# Changing a minibinder against a glycine cleavage repressor

The target is the glycine cleavage system transcriptional repressor from Oceanospirillaceae, possibly a single domain of it. The site is a largely helical surface that mixes charged and hydrophobic side chains.

Target sequence: MDTIWLTAIAGDDCPDLLQRFTDTIALFEGRLLDQQLAGMDGMISGLLRFQLPQVHADCVWRHLEGVAGNRLRILSRQQQTPVMEQEPSITLDICAPFRSGLDLEIRLILESHGIATDDFNQQISGCQDQAIRQLQIHLTAHATRPIHRQRLETALTRLMPGLTLDLGVEGQLEHGTAH

Starting minibinder, 72 residues: SMRALRGLLRVIRRLKRKARRLPTADLRRRMLNLLDDVRGMAPRFTADESRYVARRLREVFGAFARADRALQ

The predicted pose of the binder on its target:
């Protein structure tokens, strides 16, 4: 059972703190769904939306309060059904032999290329006679900085023999340039 | 309790040594930060939480290492 959380944060603009938040969420099998943050003069504020397994929610919130310390204030914790208004600029379809952890590996590569995931869906399928199951991922995302398309596709295909991908891009996503 | 906590701390020490060898600077920094954050929270975990987190840390480290290799 997964839960969706919307939280307001404000405090010192420290990129490492936000990254520590997202890595903590991933440790507990959650994921960051969306962020709407603004920075000015060393301060940051805004909203984070993320998904957590219900059984881990209390532990995650205790951990996030510890990570935030006195530098970043968590102003609210609202459980909700998500409402997405943002149109994606990137679609990615991936099919690969299933391996535990492959979904996190894909997310890490995307993040390293400046891609923030808006929606991430996965399915695992297979026949009862086969030891190897298939992972299918459909995600939508947007670029936070310029994307080198060829490097991205190369890194993703290196994760696993038999990985196939279909990268769809809307707008101005060119080699060495991105929105 | 104490055994689960000591087990978690042992996993953290081992993974920190391995994490220092990650070639990609961003991934190395992120993993070390995560391990330090978990170490700070470890005394506040129940025994079940300690065992769960110890397993998850190994799995997450594996994903970081595989992503790092793919980025090379």
């Amino acid at each position: 059972m997964d839960t969706i959380w919307l939280t307001a944060i404000a405090g010192d603009d420290c990129p490492d703190l936000l990254q520590r938040f997202t890595d903590t969420i991933a440790l507990f099998e959650g994921r960051l769904l969306d962020q709407q943050l603004a920075g000015m003069d060393g301060m940051i504020s805004g909203l984070l939306r993320f998904q957590l397994p219900q059984v881990h929610a209390d532990c995650v919130w205790r951990h996030l309060e510890g990570v935030a310390g006195n530098r970043l204030r968590i102003l609210s914790r609202q459980q909700q059904t998500p409402v997405m208004e943002q149109e994606p600029s990137i679609t990615l379809d991936i099919c690969a032999p299933f391996r535990s952890g492959l979904d996190l590996e894909i997310r890490l590569i995307l993040e390293s290329h400046g891609i923030a995931t808006d929606d991430f869906n996965q399915q695992i399928s297979g026949c009862q006679d086969q030891a190897i199951r298939q992972l299918q991922i459909h995600l939508t995302a947007h670029a936070t900085r310029p994307i080198h398309r060829q490097r991205l596709e190369t890194a993703l295909t290196r994760l696993m023999p038999g990985l196939t991908l279909d990268l769809g891009v809307e707008g101005q996503l060119e080699h060495g340039t991105a929105h | 309790s104490m055994r689960a906590l000591r087990g978690l701390l042992r996993v953290i020490r081992r993974l920190k040594r391995k994490a220092r060898r990650l070639p990609t600077a961003d991934l190395r920094r992120r993993m070390l930060n995560l391990l330090d954050d978990v170490r700070g929270m470890a005394p506040r975990f129940t025994a079940d939480e300690s065992r769960y987190v110890a397993r998850r840390l190994r799995e997450v480290f594996g994903a970081f290492a595989r992503a790092d290799r793919a980025l090379q």

All structures and binding outcomes here come from computation, and none has been measured. Target residues are always marked as such; the rest belong to the binder, which meets the site with helices 2 and 3 and the loop between them. Each trial builds on, and is compared with, the best design so far.

## Trial 1: V38I+Y52D+V53I+R66S

Would dropping V38I+Y52D+V53I+R66S mean missing a better binder?

Result: No, drop it; predicted binding declines sharply. Y52 lies against target F28 and H56 and hydrogen-bonds to target E29 and H56, whereas the short aspartate holds no contact. S66 trades a salt bridge to target E105 for a hydrogen bond, I38 moves from target H63 to L27, and I53 stays on target F28. Losing the ring plausibly matters, though it is not tested alone.

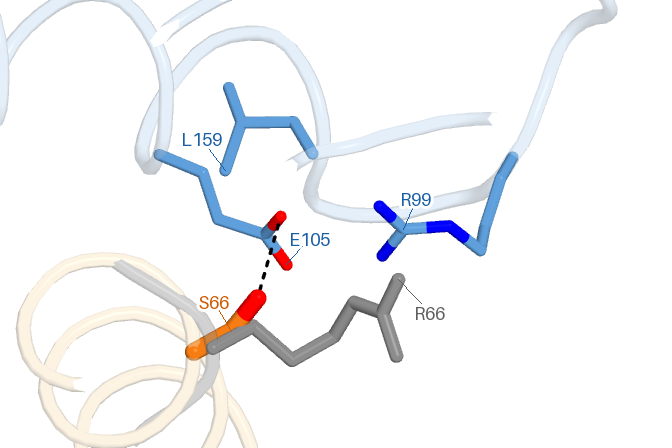
R66S is shown near target R99, E105 and L159, with the old side chain gray, the new one orange and target residues blue. The close-ups each come from a single predicted structure, whose polar contacts are dashed; the description keeps to bonds found in a majority of the models.

## Trial 2: V60L+F64T+R66M+A70M

Is V60L+F64T+R66M+A70M likely to hurt the interaction?

Result: Yes, it is predicted to hurt badly. Beforehand, V60 touches target L27 and L104, F64 meets target L108, R66 pairs with target E105, and A70 rests on target R158 and L159. The variant cannot be placed reliably, so the lost ring and charge are only suspects.

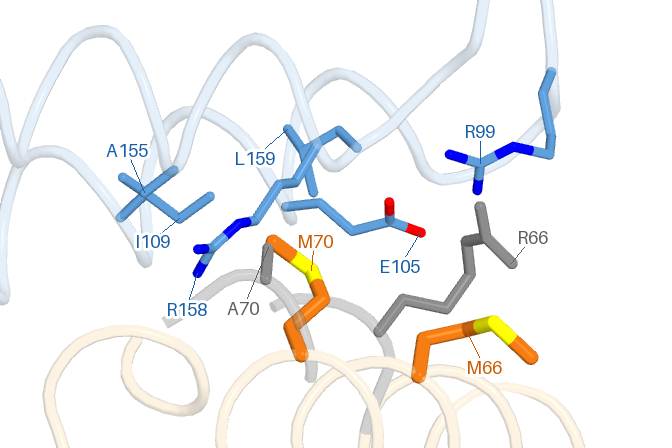
R66M+A70M is overlaid on the earlier pose, beside target R99, E105, I109, A155, R158 and L159.

## Trial 3: R29N+R44L+F45L+L57M

Can R29N+R44L+F45L+L57M be regarded as beneficial?

Result: No, it is strongly detrimental to modelled binding. The binder sits differently, and neutral N29 only grazes target R20, where arginine pairs with target D16. Positions 44, 45 and 57 lose target R62, C59 and L27, respectively.

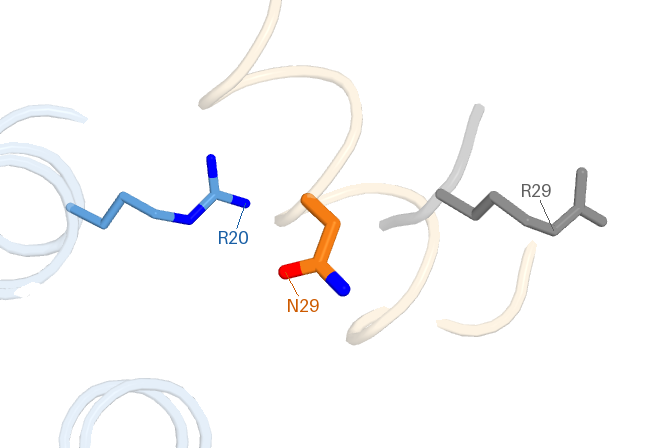
R29N appears near target R20, with the old binder overlaid on the new pose.

## Trial 4: D37Y+L57Q+F64L

Does D37Y+L57Q+F64L improve binding?

Result: No, the prediction is a large regression. The changes remove the acid that pairs with target R20, make a partner of target L27 polar, and shrink the side chain on target L108. Any of these could contribute, and no dependable pose emerges.

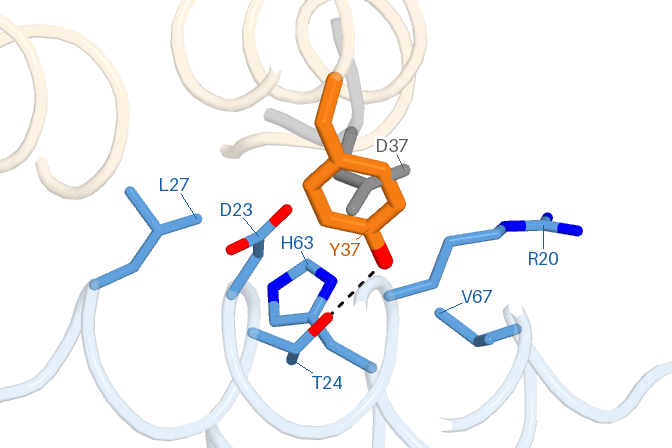
D37Y is shown with target R20, D23, T24, L27, H63 and V67.

## Trial 5: Y52H+R66W+A67R+A70E

Does Y52H+R66W+A67R+A70E retain, exceed or fall short of the binding of the best design so far?

Result: It is computed to fall far short, and its placement is uncertain. Histidine may not reproduce the hydrogen bonds of Y52, and tryptophan cannot form a salt bridge with target E105. Charged side chains also replace alanines beside target L108 and L159, probably a poor match for those leucines.

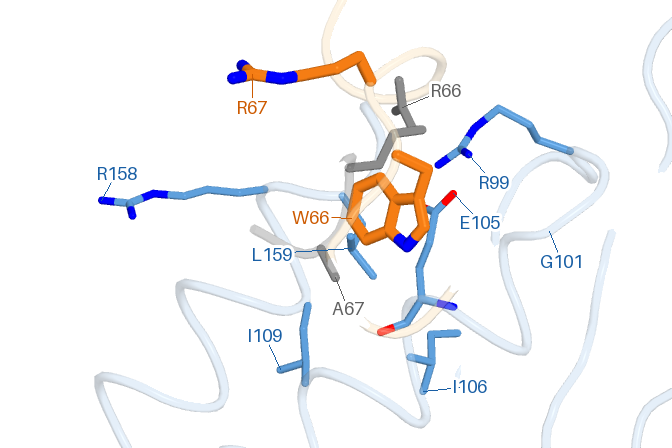
R66W+A67R is overlaid on the earlier pose, among target R99, G101, E105, I106, I109, R158 and L159.

## Trial 6: K16F+F45Y+E49Q+A65Q

Would dropping K16F+F45Y+E49Q+A65Q mean missing a better binder?

Result: Yes, keep it; it is predicted to bind better, and all four changes carry forward. Y45 preserves the contact with target C59 and adds packing and a hydrogen bond to target H63. Q49 stays on target C59 but gives up the salt bridge to target R62. Positions 16 and 65 make no lasting contact. The tyrosine hydroxyl is a plausible contributor, although its effect is not isolated.

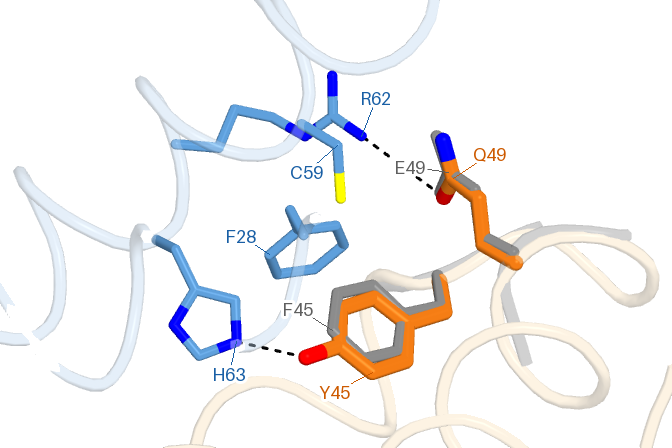
F45Y+E49Q is shown with target F28, C59, R62 and H63.

## Trial 7: P23K+D36S+A63E

Is P23K+D36S+A63E likely to hurt the interaction?

Result: No, it is expected to help, and all three changes carry forward. Positions 23 and 36 have no stable target contact before or after, and E63 loses the contact that alanine makes with target L104. The contacts do not explain the gain.

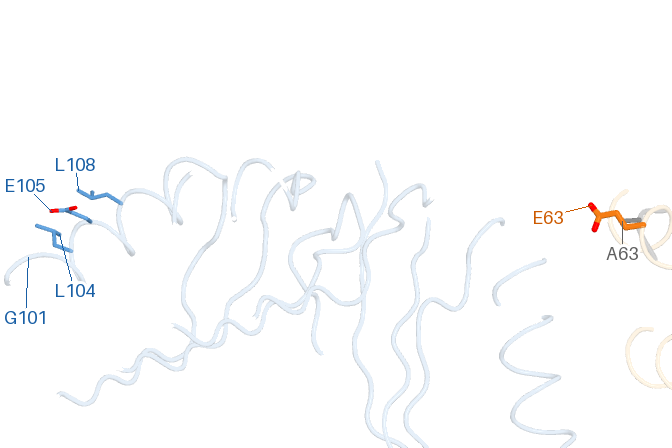
A63E is shown with target G101, L104, E105 and L108.

## Trial 8: R30L+N33S+V60I

Can R30L+N33S+V60I be considered good for engaging the target?

Result: No, it is predicted to be highly detrimental. Leucine cannot replace the salt bridge from R30 to target D23, serine has less reach toward target R20, and isoleucine adds bulk at target L27. Without a reliable pose, these remain possible causes.

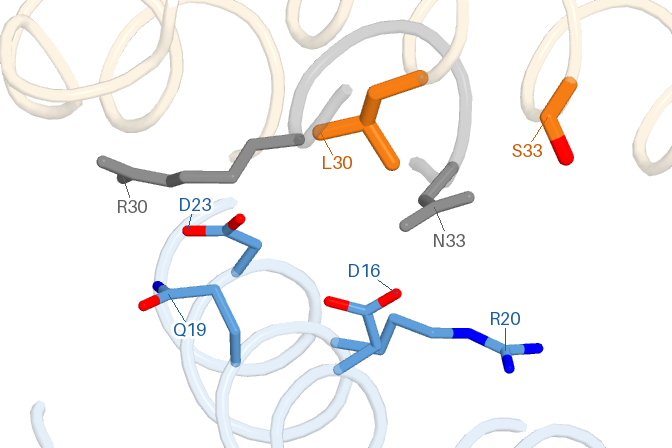
R30L+N33S is overlaid on the earlier pose, beside target D16, Q19, R20 and D23.

## Trial 9: F16M+Y45A+Q49E

Does F16M+Y45A+Q49E represent an improvement?

Result: No; modelled binding is about the same, and the changes are not kept. The pose shifts, A45 loses target C59 and H63, and position 16 remains out of contact. E49, however, regains the salt bridge to target R62 and hydrogen-bonds to target H63, which may compensate for the missing tyrosine.

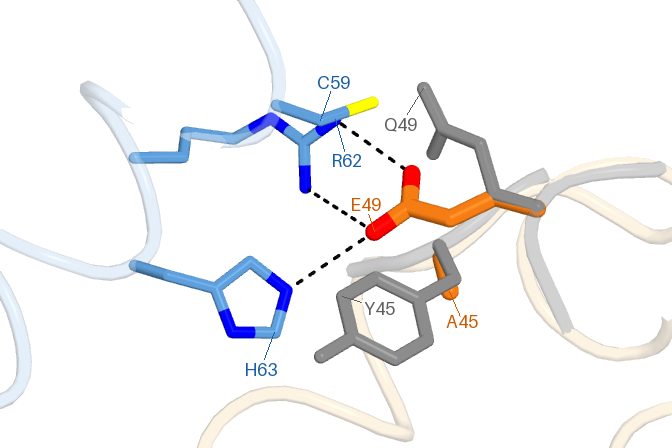
Y45A+Q49E appears with target C59, R62 and H63, the old binder overlaid on the new pose.

## Trial 10: R29H+Y45F+V60K+F64I

Does R29H+Y45F+V60K+F64I match, exceed or fall short of the best design so far?

Result: Its predicted binding falls short. H29 loses the salt bridge to target D16, and F45 keeps target C59 but releases target H63. K60 leaves target L27 and merely brushes target A26, while I64 loses a faint contact with target D23. The cost may be shared among them.

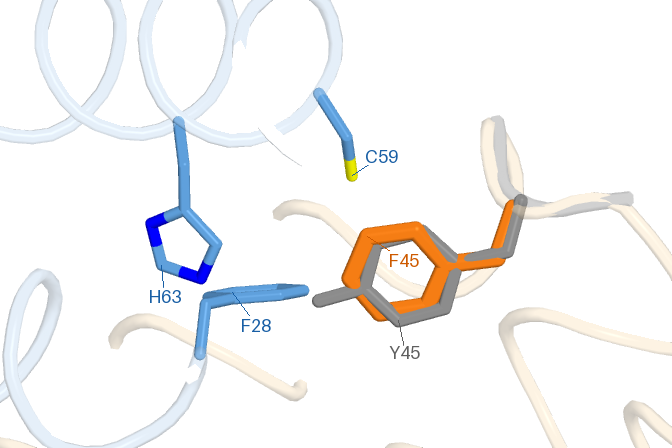
Y45F is shown with target F28, C59 and H63.

## Trial 11: N33Q+M41Y+Y45D

If we set N33Q+M41Y+Y45D aside, do we miss a better binder?

Result: No; computed binding declines steeply, with no trustworthy pose. A rigid ring replaces the flexible methionine on target R62 and H63, a small acid replaces the tyrosine on target C59 and H63, and the amide beside target R20 lengthens. A poorer fit around target H63 is one possible reason.

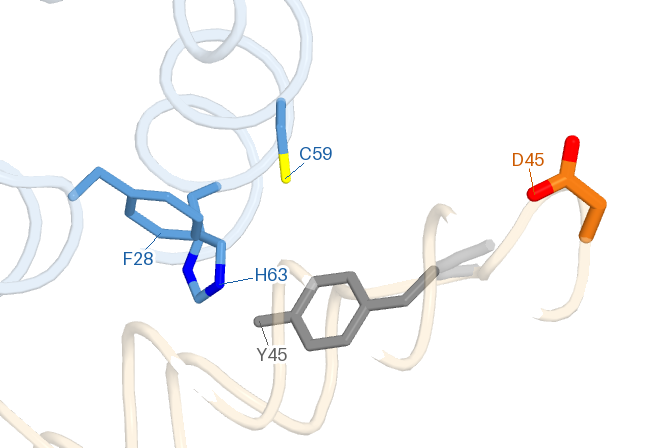
Y45D is overlaid on the earlier pose, beside target F28, C59 and H63.

## Trial 12: V38A+M41L+Y52I+F64V

Should we expect V38A+M41L+Y52I+F64V to hurt the interaction?

Result: Yes, the predicted harm is large. I52 still touches target H56 but loses target F28 and E29 and the tyrosine's hydrogen bonds. L41 loses target R62, and the light contacts at 38 and 64 dwindle. New contacts from V53 to target L27 and from R55 to target E29 apparently cannot compensate.

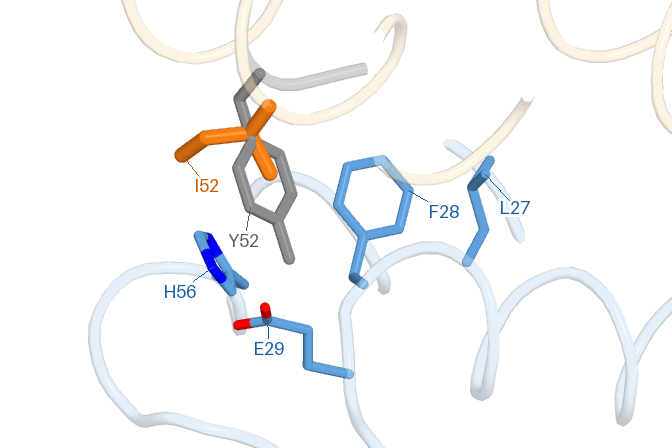
Y52I is shown with target L27, F28, E29 and H56.

## Trial 13: L34M+D37E+V38N

Can L34M+D37E+V38N be counted as beneficial?

Result: No, it is very detrimental to predicted binding. The binder adopts another pose in which none of the three holds a contact. Gone are the packing of L34 against target D23 and L27 and the salt bridge from D37 to target R20. Preserving charge need not preserve a pairing.

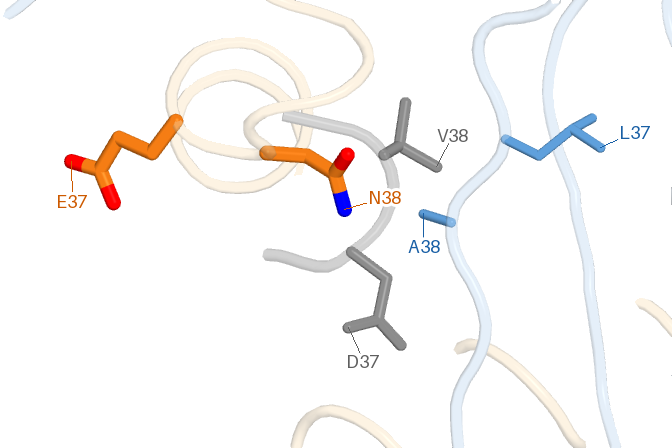
D37E+V38N appears with target L37 and A38, the old binder overlaid on the new pose.

## Trial 14: R21K+M41L+Y45F+S50Q

Is R21K+M41L+Y45F+S50Q an improvement?

Result: No, it is a large modelled regression. Branched L41 keeps target H63 but loses target R62, while F45 leaves target C59 and H63 and only skims target R62. Positions 21 and 50 have no steady contact either way, so suspicion falls on 41 and 45.

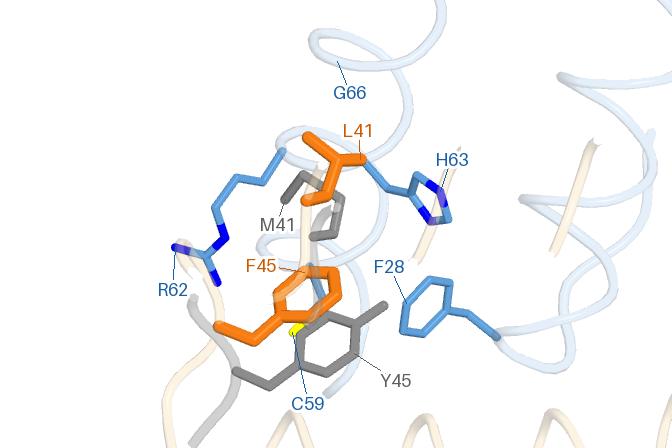
M41L+Y45F is shown with target F28, C59, R62, H63 and G66.

## Trial 15: L34I+Y45L+L57K

Does L34I+Y45L+L57K equal, exceed or fall short of the best design so far?

Result: Its expected binding falls far short, and no clear pose is found. Both original leucines rest on target L27, a hydrophobic neighbour unlikely to suit lysine. Leucine at 45 also lacks a hydroxyl to offer target H63.

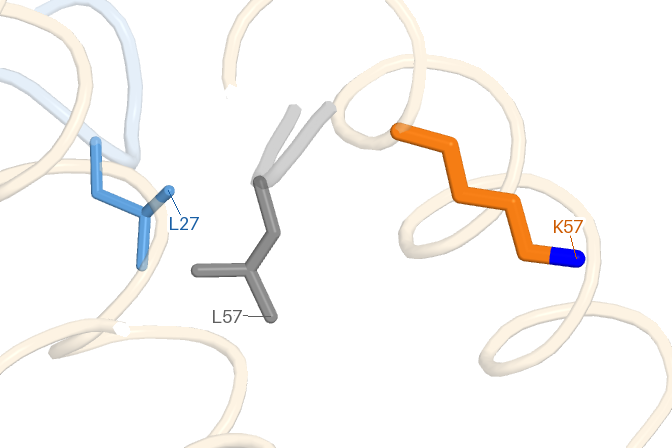
L57K is overlaid on the earlier pose, beside target L27.

## Trial 16: F16M+R21K+Y45F

Would leaving out F16M+R21K+Y45F cost us a better binder?

Result: No, drop it; predicted binding declines greatly. Positions 16 and 21 stay out of steady contact, while F45 loses target C59 and H63 and just grazes target F28. The missing hydroxyl, with no E49 to compensate, is the likeliest cause, though indirect effects from helix 1 remain possible.

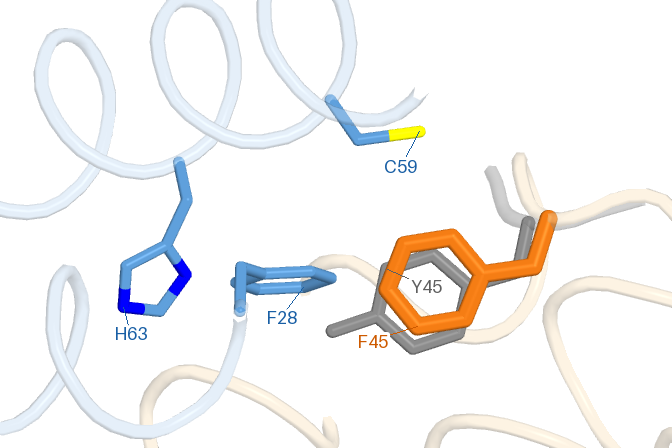
Y45F is drawn beside target F28, C59 and H63.

## What this target wants from a binder

The best design overall comes from trial 7. It carries K16F+P23K+D36S+F45Y+E49Q+A63E+A65Q and is predicted to bind far better than the start, with a confidently modelled interface.

Final sequence: SMRALRGLLRVIRRLFRKARRLKTADLRRRMLNLLSDVRGMAPRYTADQSRYVARRLREVFGEFQRADRALQ

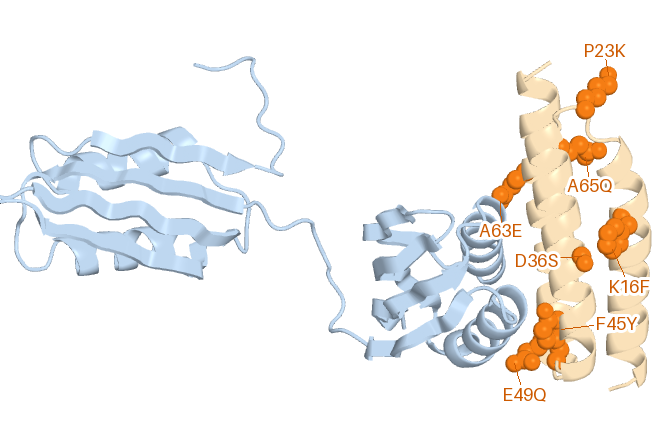
The final complex shows the target in pale blue and the binder in pale orange, with side chains that differ from the start as orange spheres.

Because the changes come in groups, lessons about single positions are inferences. Along helix 2, the predictions favor complementary charges: R29, R30 and D37 pair with target D16, D23 and R20, respectively. They favor hydrophobic L34, L57 and V60 around target L27, with V53 on target F28 and R56 hydrogen-bonding to the backbone of target A26 and L27.

They also favor flexible M41 across target R62 and H63, and tyrosines that both pack and hydrogen-bond: Y52 at target F28, E29 and H56, and Y45 at target C59 and H63. Alanine at 45 fares about as well in a variant where E49 bonds to target H63 instead.

The predictions argue against removing the helix 2 salt bridges, putting polar or charged side chains in the hydrophobic cluster around target L27, replacing M41 or Y52, or leaving target H63 without a hydrogen-bond partner.